# Reading a Nanobody Interface, Mutation by Mutation

The target is an ABM domain-containing protein from Pseudomonadota: MKEVTLIGLLTASLFSITAQAEVIEIATFKLNDGVTVEEFTPLDKAVEMQHVSQQPGFISREAAHGDNGEWLVVVHWETIEDAEASMNSFMTAEAAKEFMSHLDANTMSMKRYSK

The starting binder is a nanobody: QVQLQESGGGLVQPGSSLRLSCAASGFTFDDYFMHWVRQAPGKGPEWVSIIDPDGGDWNYATSVKGRFSISRDNPSKTLYLQMNSLRPEDSAVYYCARTNPRAMEWTMNAEHFDYRGQGTQVTVSS

In silico complex, binder last:
Amino acid sequence: MKEVTLIGLLTASLFSITAQAEVIEIATFKLNDGVTVEEFTPLDKAVEMQHVSQQPGFISREAAHGDNGEWLVVVHWETIEDAEASMNSFMTAEAAKEFMSHLDANTMSMKRYSK
Amino acid sequence: QVQLQESGGGLVQPGSSLRLSCAASGFTFDDYFMHWVRQAPGKGPEWVSIIDPDGGDWNYATSVKGRFSISRDNPSKTLYLQMNSLRPEDSAVYYCARTNPRAMEWTMNAEHFDYRGQGTQVTVSS
Repeated sequence: MKEVTLIGLLTASLFSITAQAEVIEIATFKLNDGVTVEEFTPLDKAVEMQHVSQQPGFISREAAHGDNGEWLVVVHWETIEDAEASMNSFMTAEAAKEFMSHLDANTMSMKRYSK
Repeated sequence: QVQLQESGGGLVQPGSSLRLSCAASGFTFDDYFMHWVRQAPGKGPEWVSIIDPDGGDWNYATSVKGRFSISRDNPSKTLYLQMNSLRPEDSAVYYCARTNPRAMEWTMNAEHFDYRGQGTQVTVSS
């Protein structure tokens, strides 16, 4: 009786266990002139609840603000492909339209890091 | 290879309208978010608008919202920008672009957009 290539199945299973690197996405931007932290905070929470946290591969999100109308967002994604897909869909999402209308999109900068 | 060809610019007076076109080839246009980006002399690129792959949703920079309208025709692989109520500050070279799929760093001021065309000049003179 020939031995079944069970080793091949196990090695295939081991290859399928290798996970993609978690991604940290850091975005910064300036609020439009006259937009306050109090005004923007609910818009920031709305986009998290209604869009970002619902996206495939979402792990966590944190926001903070600086002194001169600067806003910081940190998002953790399971993969870089998840982060890219979320960014593309975010810019046209209904939930993001008020958020985007209160910030200067030309000051927006994003950087991604693999863990 | 990927090609994007912009057209439809010109010299116009304030308050005029123009319609820009971007003919795409060499990639699956229907699968891409598409953008308009503009660059005035001596300035960095400025993002103008985005449209999703099926044309069902879009967004605009605050400076053009209510005046500009983005659309696409996927059968003809063409992107459009209808520009109404033009102002002198809209004067720029306009480029269409797709998102750079391999960026680890991304800015809205277009450093990471995948430009392939020469752009089309829009000049609004008072």

The site spans a helical surface, including target Met87, Asn88 and Met91, and a strand running from Ser109 to Ser114. At the start, the binder's CDR1 and CDR2 loops face the helical surface, while CDR3 makes backbone hydrogen bonds along the strand. Numbering is sequential along each chain and follows no antibody scheme. Both chains have a Met108.

All structures and binding outcomes here are computed predictions, not measurements. Each candidate is made from the reference, the best design so far, and compared with it.

## CDR2 and CDR3 across the site

With D52N, is the binder predicted to become less sticky toward the target? No, about equally sticky. Aspartate and asparagine alike only graze target Thr92 from this CDR2 position. Binder Asp57 loses its salt bridge to target Lys97, at no evident cost. The reference stays.

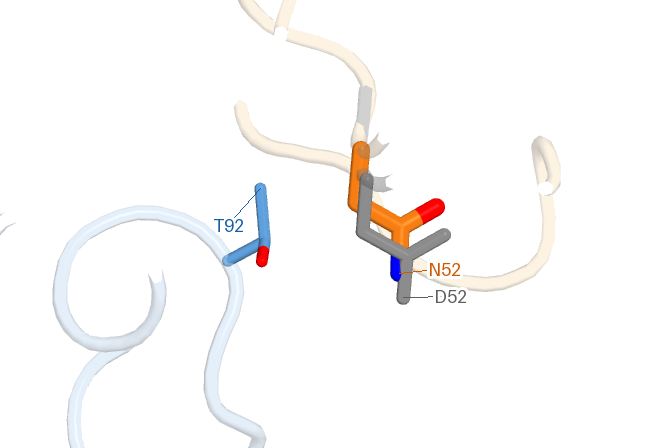
D52N near target Thr92, with the old side chain gray, the new one orange and the target blue. Throughout, dashed lines are the polar contacts of just the one model drawn; the text follows the consensus of the predictions, so the two can differ.

Can you say whether I50T+P101D+W106Y raises predicted binding? It doesn't; it lowers it sharply. In the reference, binder Ile50 rests against target Met91 and Thr92, and binder Trp106 lies among target methionines 87, 91, 108 and 110. Smaller, more polar replacements plausibly suit this greasy surface poorly, but the candidate cannot be placed reliably, and no mutation is isolated. We keep the reference.

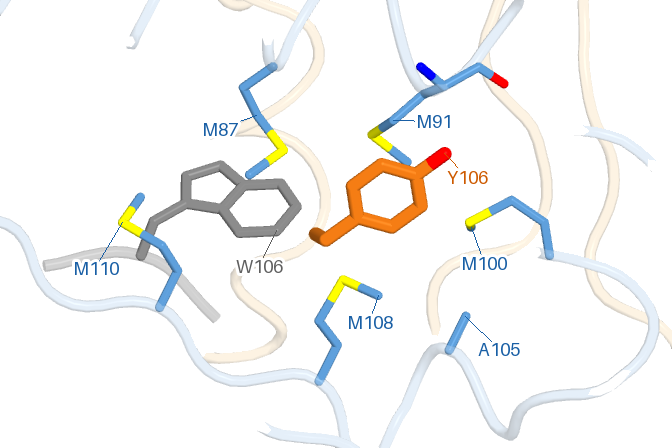
W106Y laid onto the earlier pose, among target Met87, Met91, Met100, Ala105, Met108 and Met110.

If E105D were made, would you expect a stronger or weaker binder? Stronger, by prediction. The shorter acid in CDR3 still lies against target Lys111. Binder Thr99 gains contact with target Glu84, while the backbone bond between the two Met108 residues disappears. These contacts do not clearly explain the gain. This candidate becomes the reference.

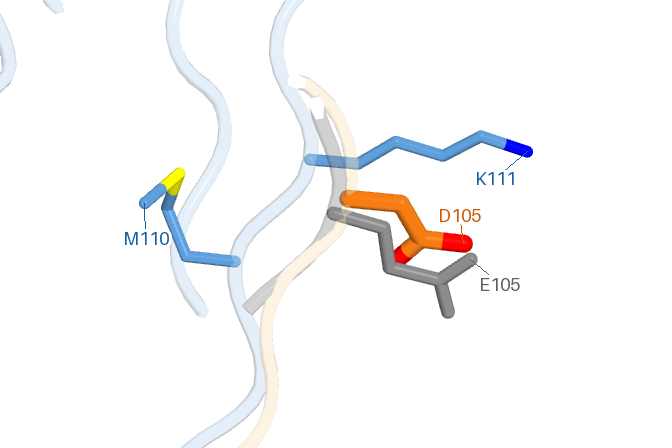
E105D beside target Met110 and Lys111.

Does D52N+P53L+D105E make the modelled binder less sticky? No, far stickier, and all three mutations carry forward. Binder positions 52 and 53 previously offered little contact. Now, in a shifted pose, Asn52 hydrogen-bonds to target Asn88, and Leu53 leans on that residue and bonds to it through its own backbone. Binder Glu105 keeps the contact with target Lys111. Since D52N alone was neutral and aspartate was earlier favored at 105, Leu53 or its partnership with Asn52 may be responsible.

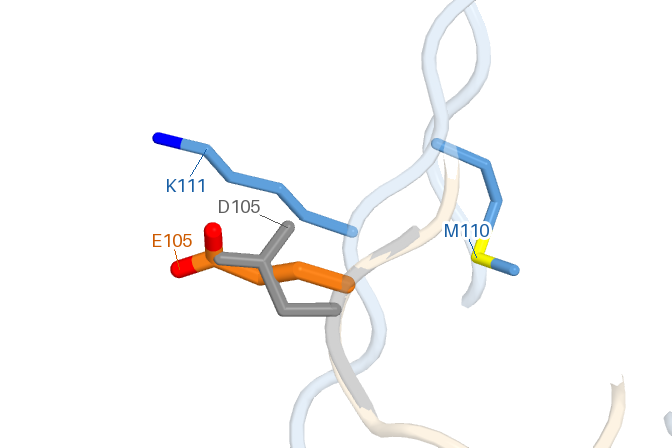
D105E beside target Met110 and Lys111.

Would you say D57G+P101N+A103S raises computed binding? It does, giving a new reference. Gly57 gives up the aspartate's hydrogen bonds to target residues 90 to 92. Where binder Pro101 touched target Glu84, Asn101 bonds to that residue's backbone and reaches target Met87. Binder Ser103 retains alanine's backbone bond to target Arg112. The added polar contact may help, though the credit cannot be divided.

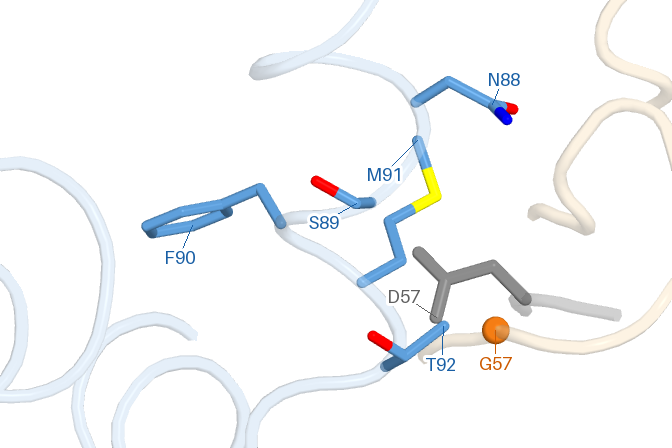
D57G beside target Asn88 through Thr92.

## CDR3 along the strand

Would you call the L53P+E105G+M108L candidate stronger or weaker? Much weaker in the prediction, so it is set aside. Binder Pro53 scarcely reaches target Asn88, and Gly105 forfeits the reference's salt bridge to target Lys111. Binder Leu108 keeps its backbone bond but loses target Met100. Any of these losses could matter.

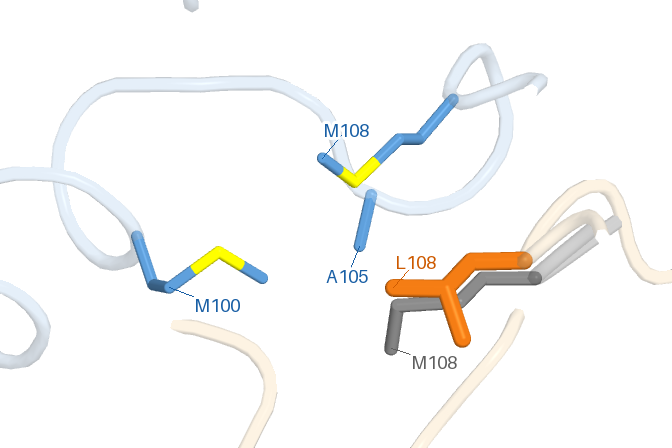
M108L near target Met100, Ala105 and Met108.

With F33I+M108F+N109R, should we expect a less sticky binder? Yes, far less sticky in the model. Binder Phe33 in CDR1 covers target Met87, Asn88 and Met91, whereas isoleucine merely brushes Met87. Binder Phe108 retains methionine's contacts, and position 109 remains peripheral. Losing the broad ring at 33 is therefore a reasonable suspect, though unproven.

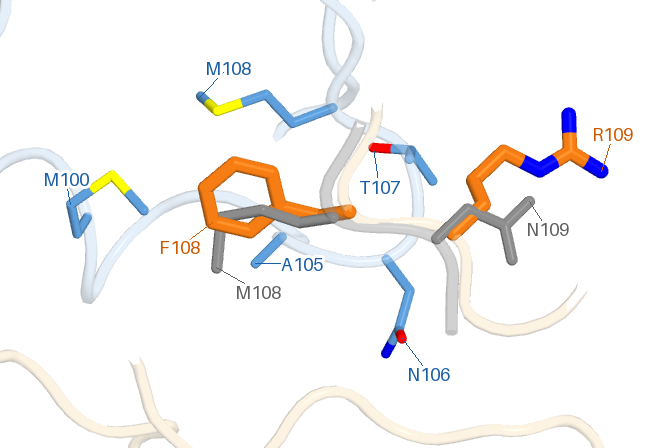
M108F and N109R near target Met100 and Ala105 through Met108.

Does M104I raise predicted binding? It doesn't; it lowers it greatly. Binder Met104 touches target Ile80 and Arg112 and pairs with the Arg112 backbone. Isoleucine meets target Lys111 instead, the pose shifts, and binder Ser103 takes over the pairing. A side chain branched near the backbone probably fits poorly where flexible methionine reaches across.

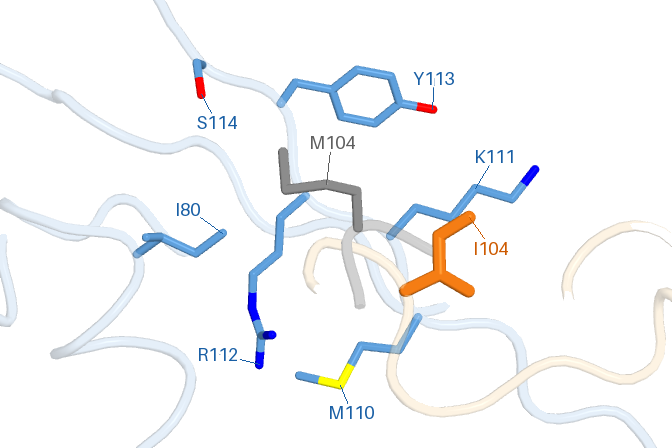
M104I with target Ile80 and Met110 through Ser114.

If we made W58T+M104D+M108F, would the result be stronger or weaker? Far weaker, as computed. Binder Asp104 preserves the backbone bond to target Arg112 but loses methionine's packing against it and Ile80, again suggesting a need for nonpolar reach. Binder Phe108 loses target Met100, while Thr58 gains a backbone bond to target Lys97. The reference stands.

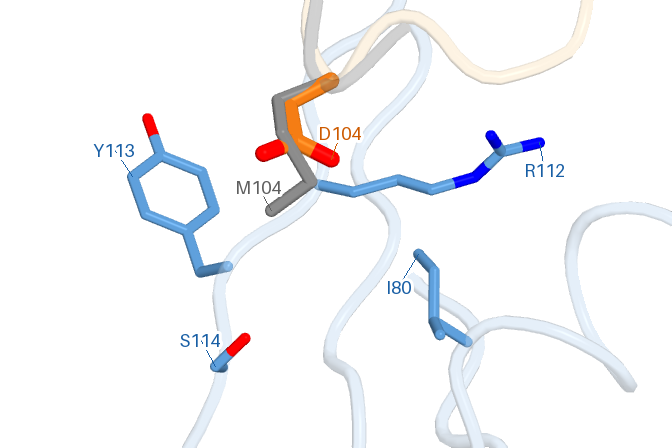
M104D with target Ile80, Arg112, Tyr113 and Ser114.

## The rim of the interface

Is the A110S variant predicted to be less sticky? No, about as sticky as before. Binder Ala110 hardly meets target Asn106, while serine hydrogen-bonds to it. Bonds at an edge may simply replace bonds to water. The mutation is not kept.

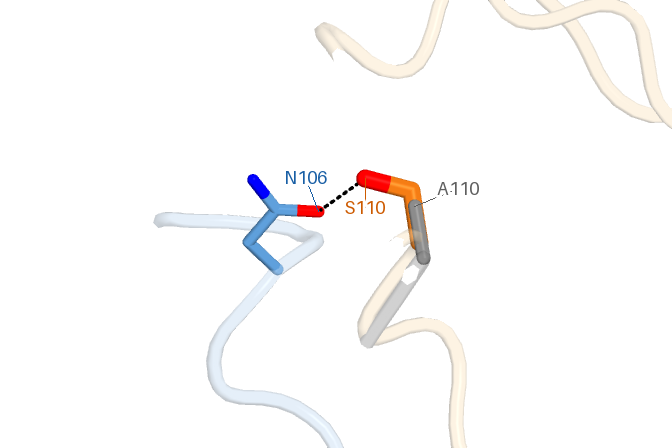
A110S beside target Asn106.

Can you tell whether L53R raises modelled binding? It doesn't; binding is essentially flat, and Leu53 stays. Arginine preserves both the packing and the backbone bond with target Asn88. Perhaps this position needs mainly an aliphatic stretch and a backbone NH, which proline lacks.

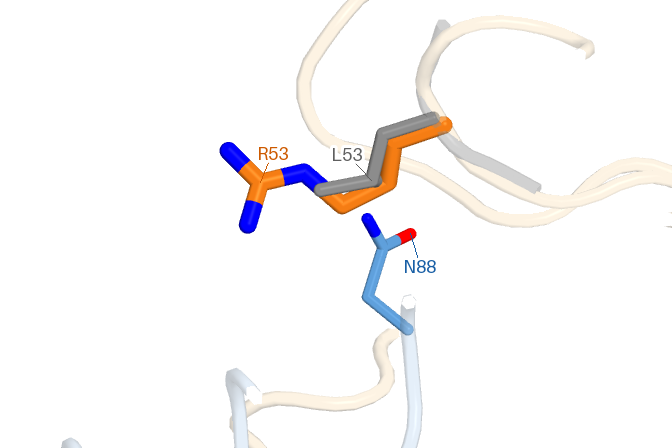
L53R beside target Asn88.

Would G56Y+G57E+A110D give a stronger or weaker binder? A much weaker one, the model predicts. Unlike glycine, binder Tyr56 engages target Met91, Thr92 and Lys97, but neither new acid finds a steady partner. Binder Phe33 and Ile50 both lose target Met91, so the added bulk may displace more useful contacts.

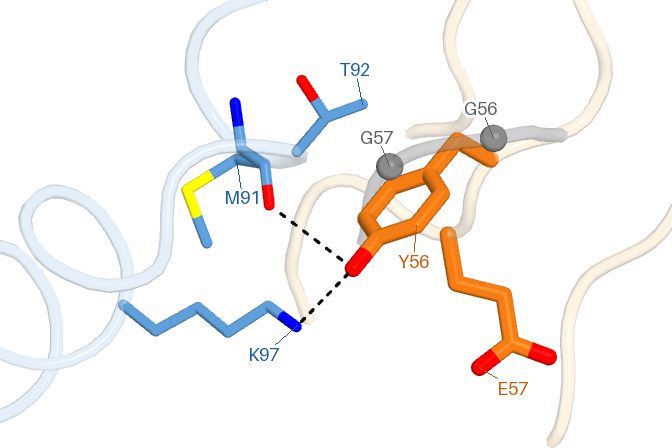
G56Y and G57E near target Met91, Thr92 and Lys97.

## Binder Met108 and its neighbors

With M108V, does predicted stickiness fall? Yes, it falls. Binder Met108 reaches target Met100 and Ala105 and bonds to the backbone of target Met108. Valine trades all this for contact with target Asn106 as the pose shifts. It is probably too short to hold the same place.

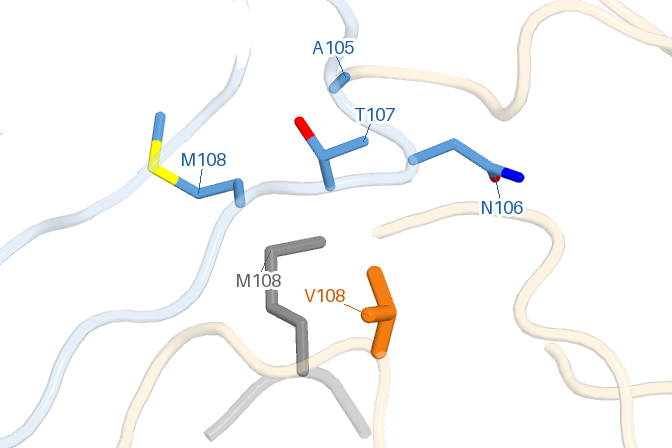
M108V near target Ala105 through Met108, with the old binder laid onto the new pose.

Would you say E105Y+T107S+M108F raises computed binding? It doesn't; binding drops steeply. Binder Tyr105 still touches target Lys111 but cannot form a salt bridge. Ser107 loses threonine's bond to the target Met108 backbone, and Phe108 misses target Met100. The damage may be shared among them.

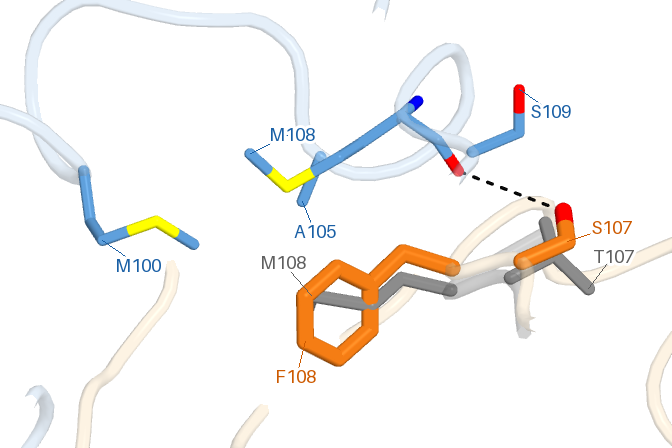
M108F and T107S near target Met100, Ala105, Met108 and Ser109.

If F33V+N101M+T107V were made, would you call it stronger or weaker? Far weaker, by prediction. No dependable pose emerges, so we can only reason from the reference. Binder Val33 lacks the ring that covers the helical surface, while Met101 and Val107 lack the polar groups that bond to the backbones of target Glu84 and Met108.

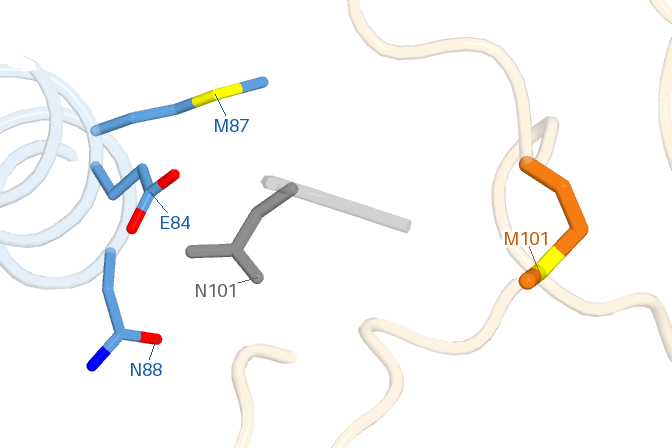
N101M laid onto the earlier pose, near target Glu84, Met87 and Asn88.

Does L53W+E105L+M108L leave the modelled binder less sticky? Yes, much less. Binder Trp53 touches target Asn88 without the backbone bond, Leu105 loses the salt bridge to target Lys111, and Leu108 again misses target Met100. Extra hydrophobic surface apparently does not replace those specific contacts.

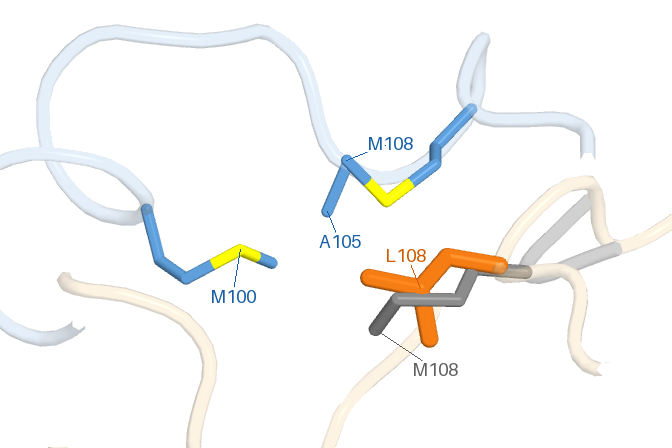
M108L beside target Met100, Ala105 and Met108.

## The whole interface

The best candidate is the fifth, which differs from the start by D52N+P53L+D57G+P101N+A103S and is predicted to bind far better, with a confidently modelled interface.

Its sequence is: QVQLQESGGGLVQPGSSLRLSCAASGFTFDDYFMHWVRQAPGKGPEWVSIINLDGGGWNYATSVKGRFSISRDNPSKTLYLQMNSLRPEDSAVYYCARTNNRSMEWTMNAEHFDYRGQGTQVTVSS

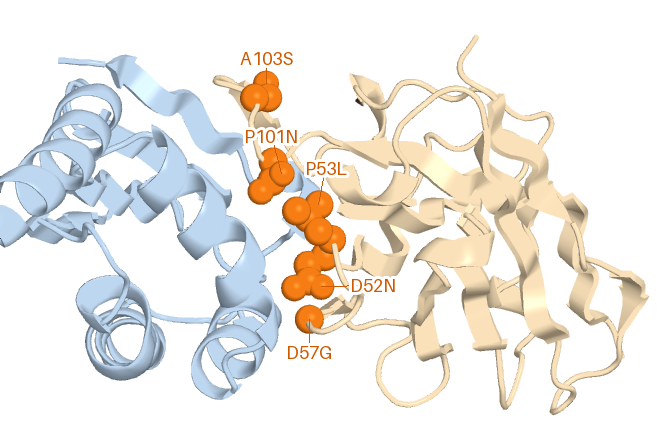
The final complex, with the target pale blue, the binder pale orange and side chains that differ from the start as orange spheres.

So what does this target want? Along the strand, the predictions favor a CDR3 that pairs backbone to backbone, with long, flexible methionines at binder positions 104 and 108. Single mutations support both choices.

On the helical surface, they favor aromatic binder Phe33 and Trp106 against the target's methionines, with binder Asn52 and either leucine or arginine at 53 meeting target Asn88. They also favor hydrogen-bonding side chains at binder positions 101 and 107, and an acid at 105 facing target Lys111. These preferences rest mostly on combined mutations and are less certain.

The predictions discourage isoleucine at binder position 104 and valine at 108, and, more tentatively, shrinking the aromatics, removing the acid at 105 or crowding positions 56 and 57. An extra hydrogen bond at the rim need not improve predicted binding.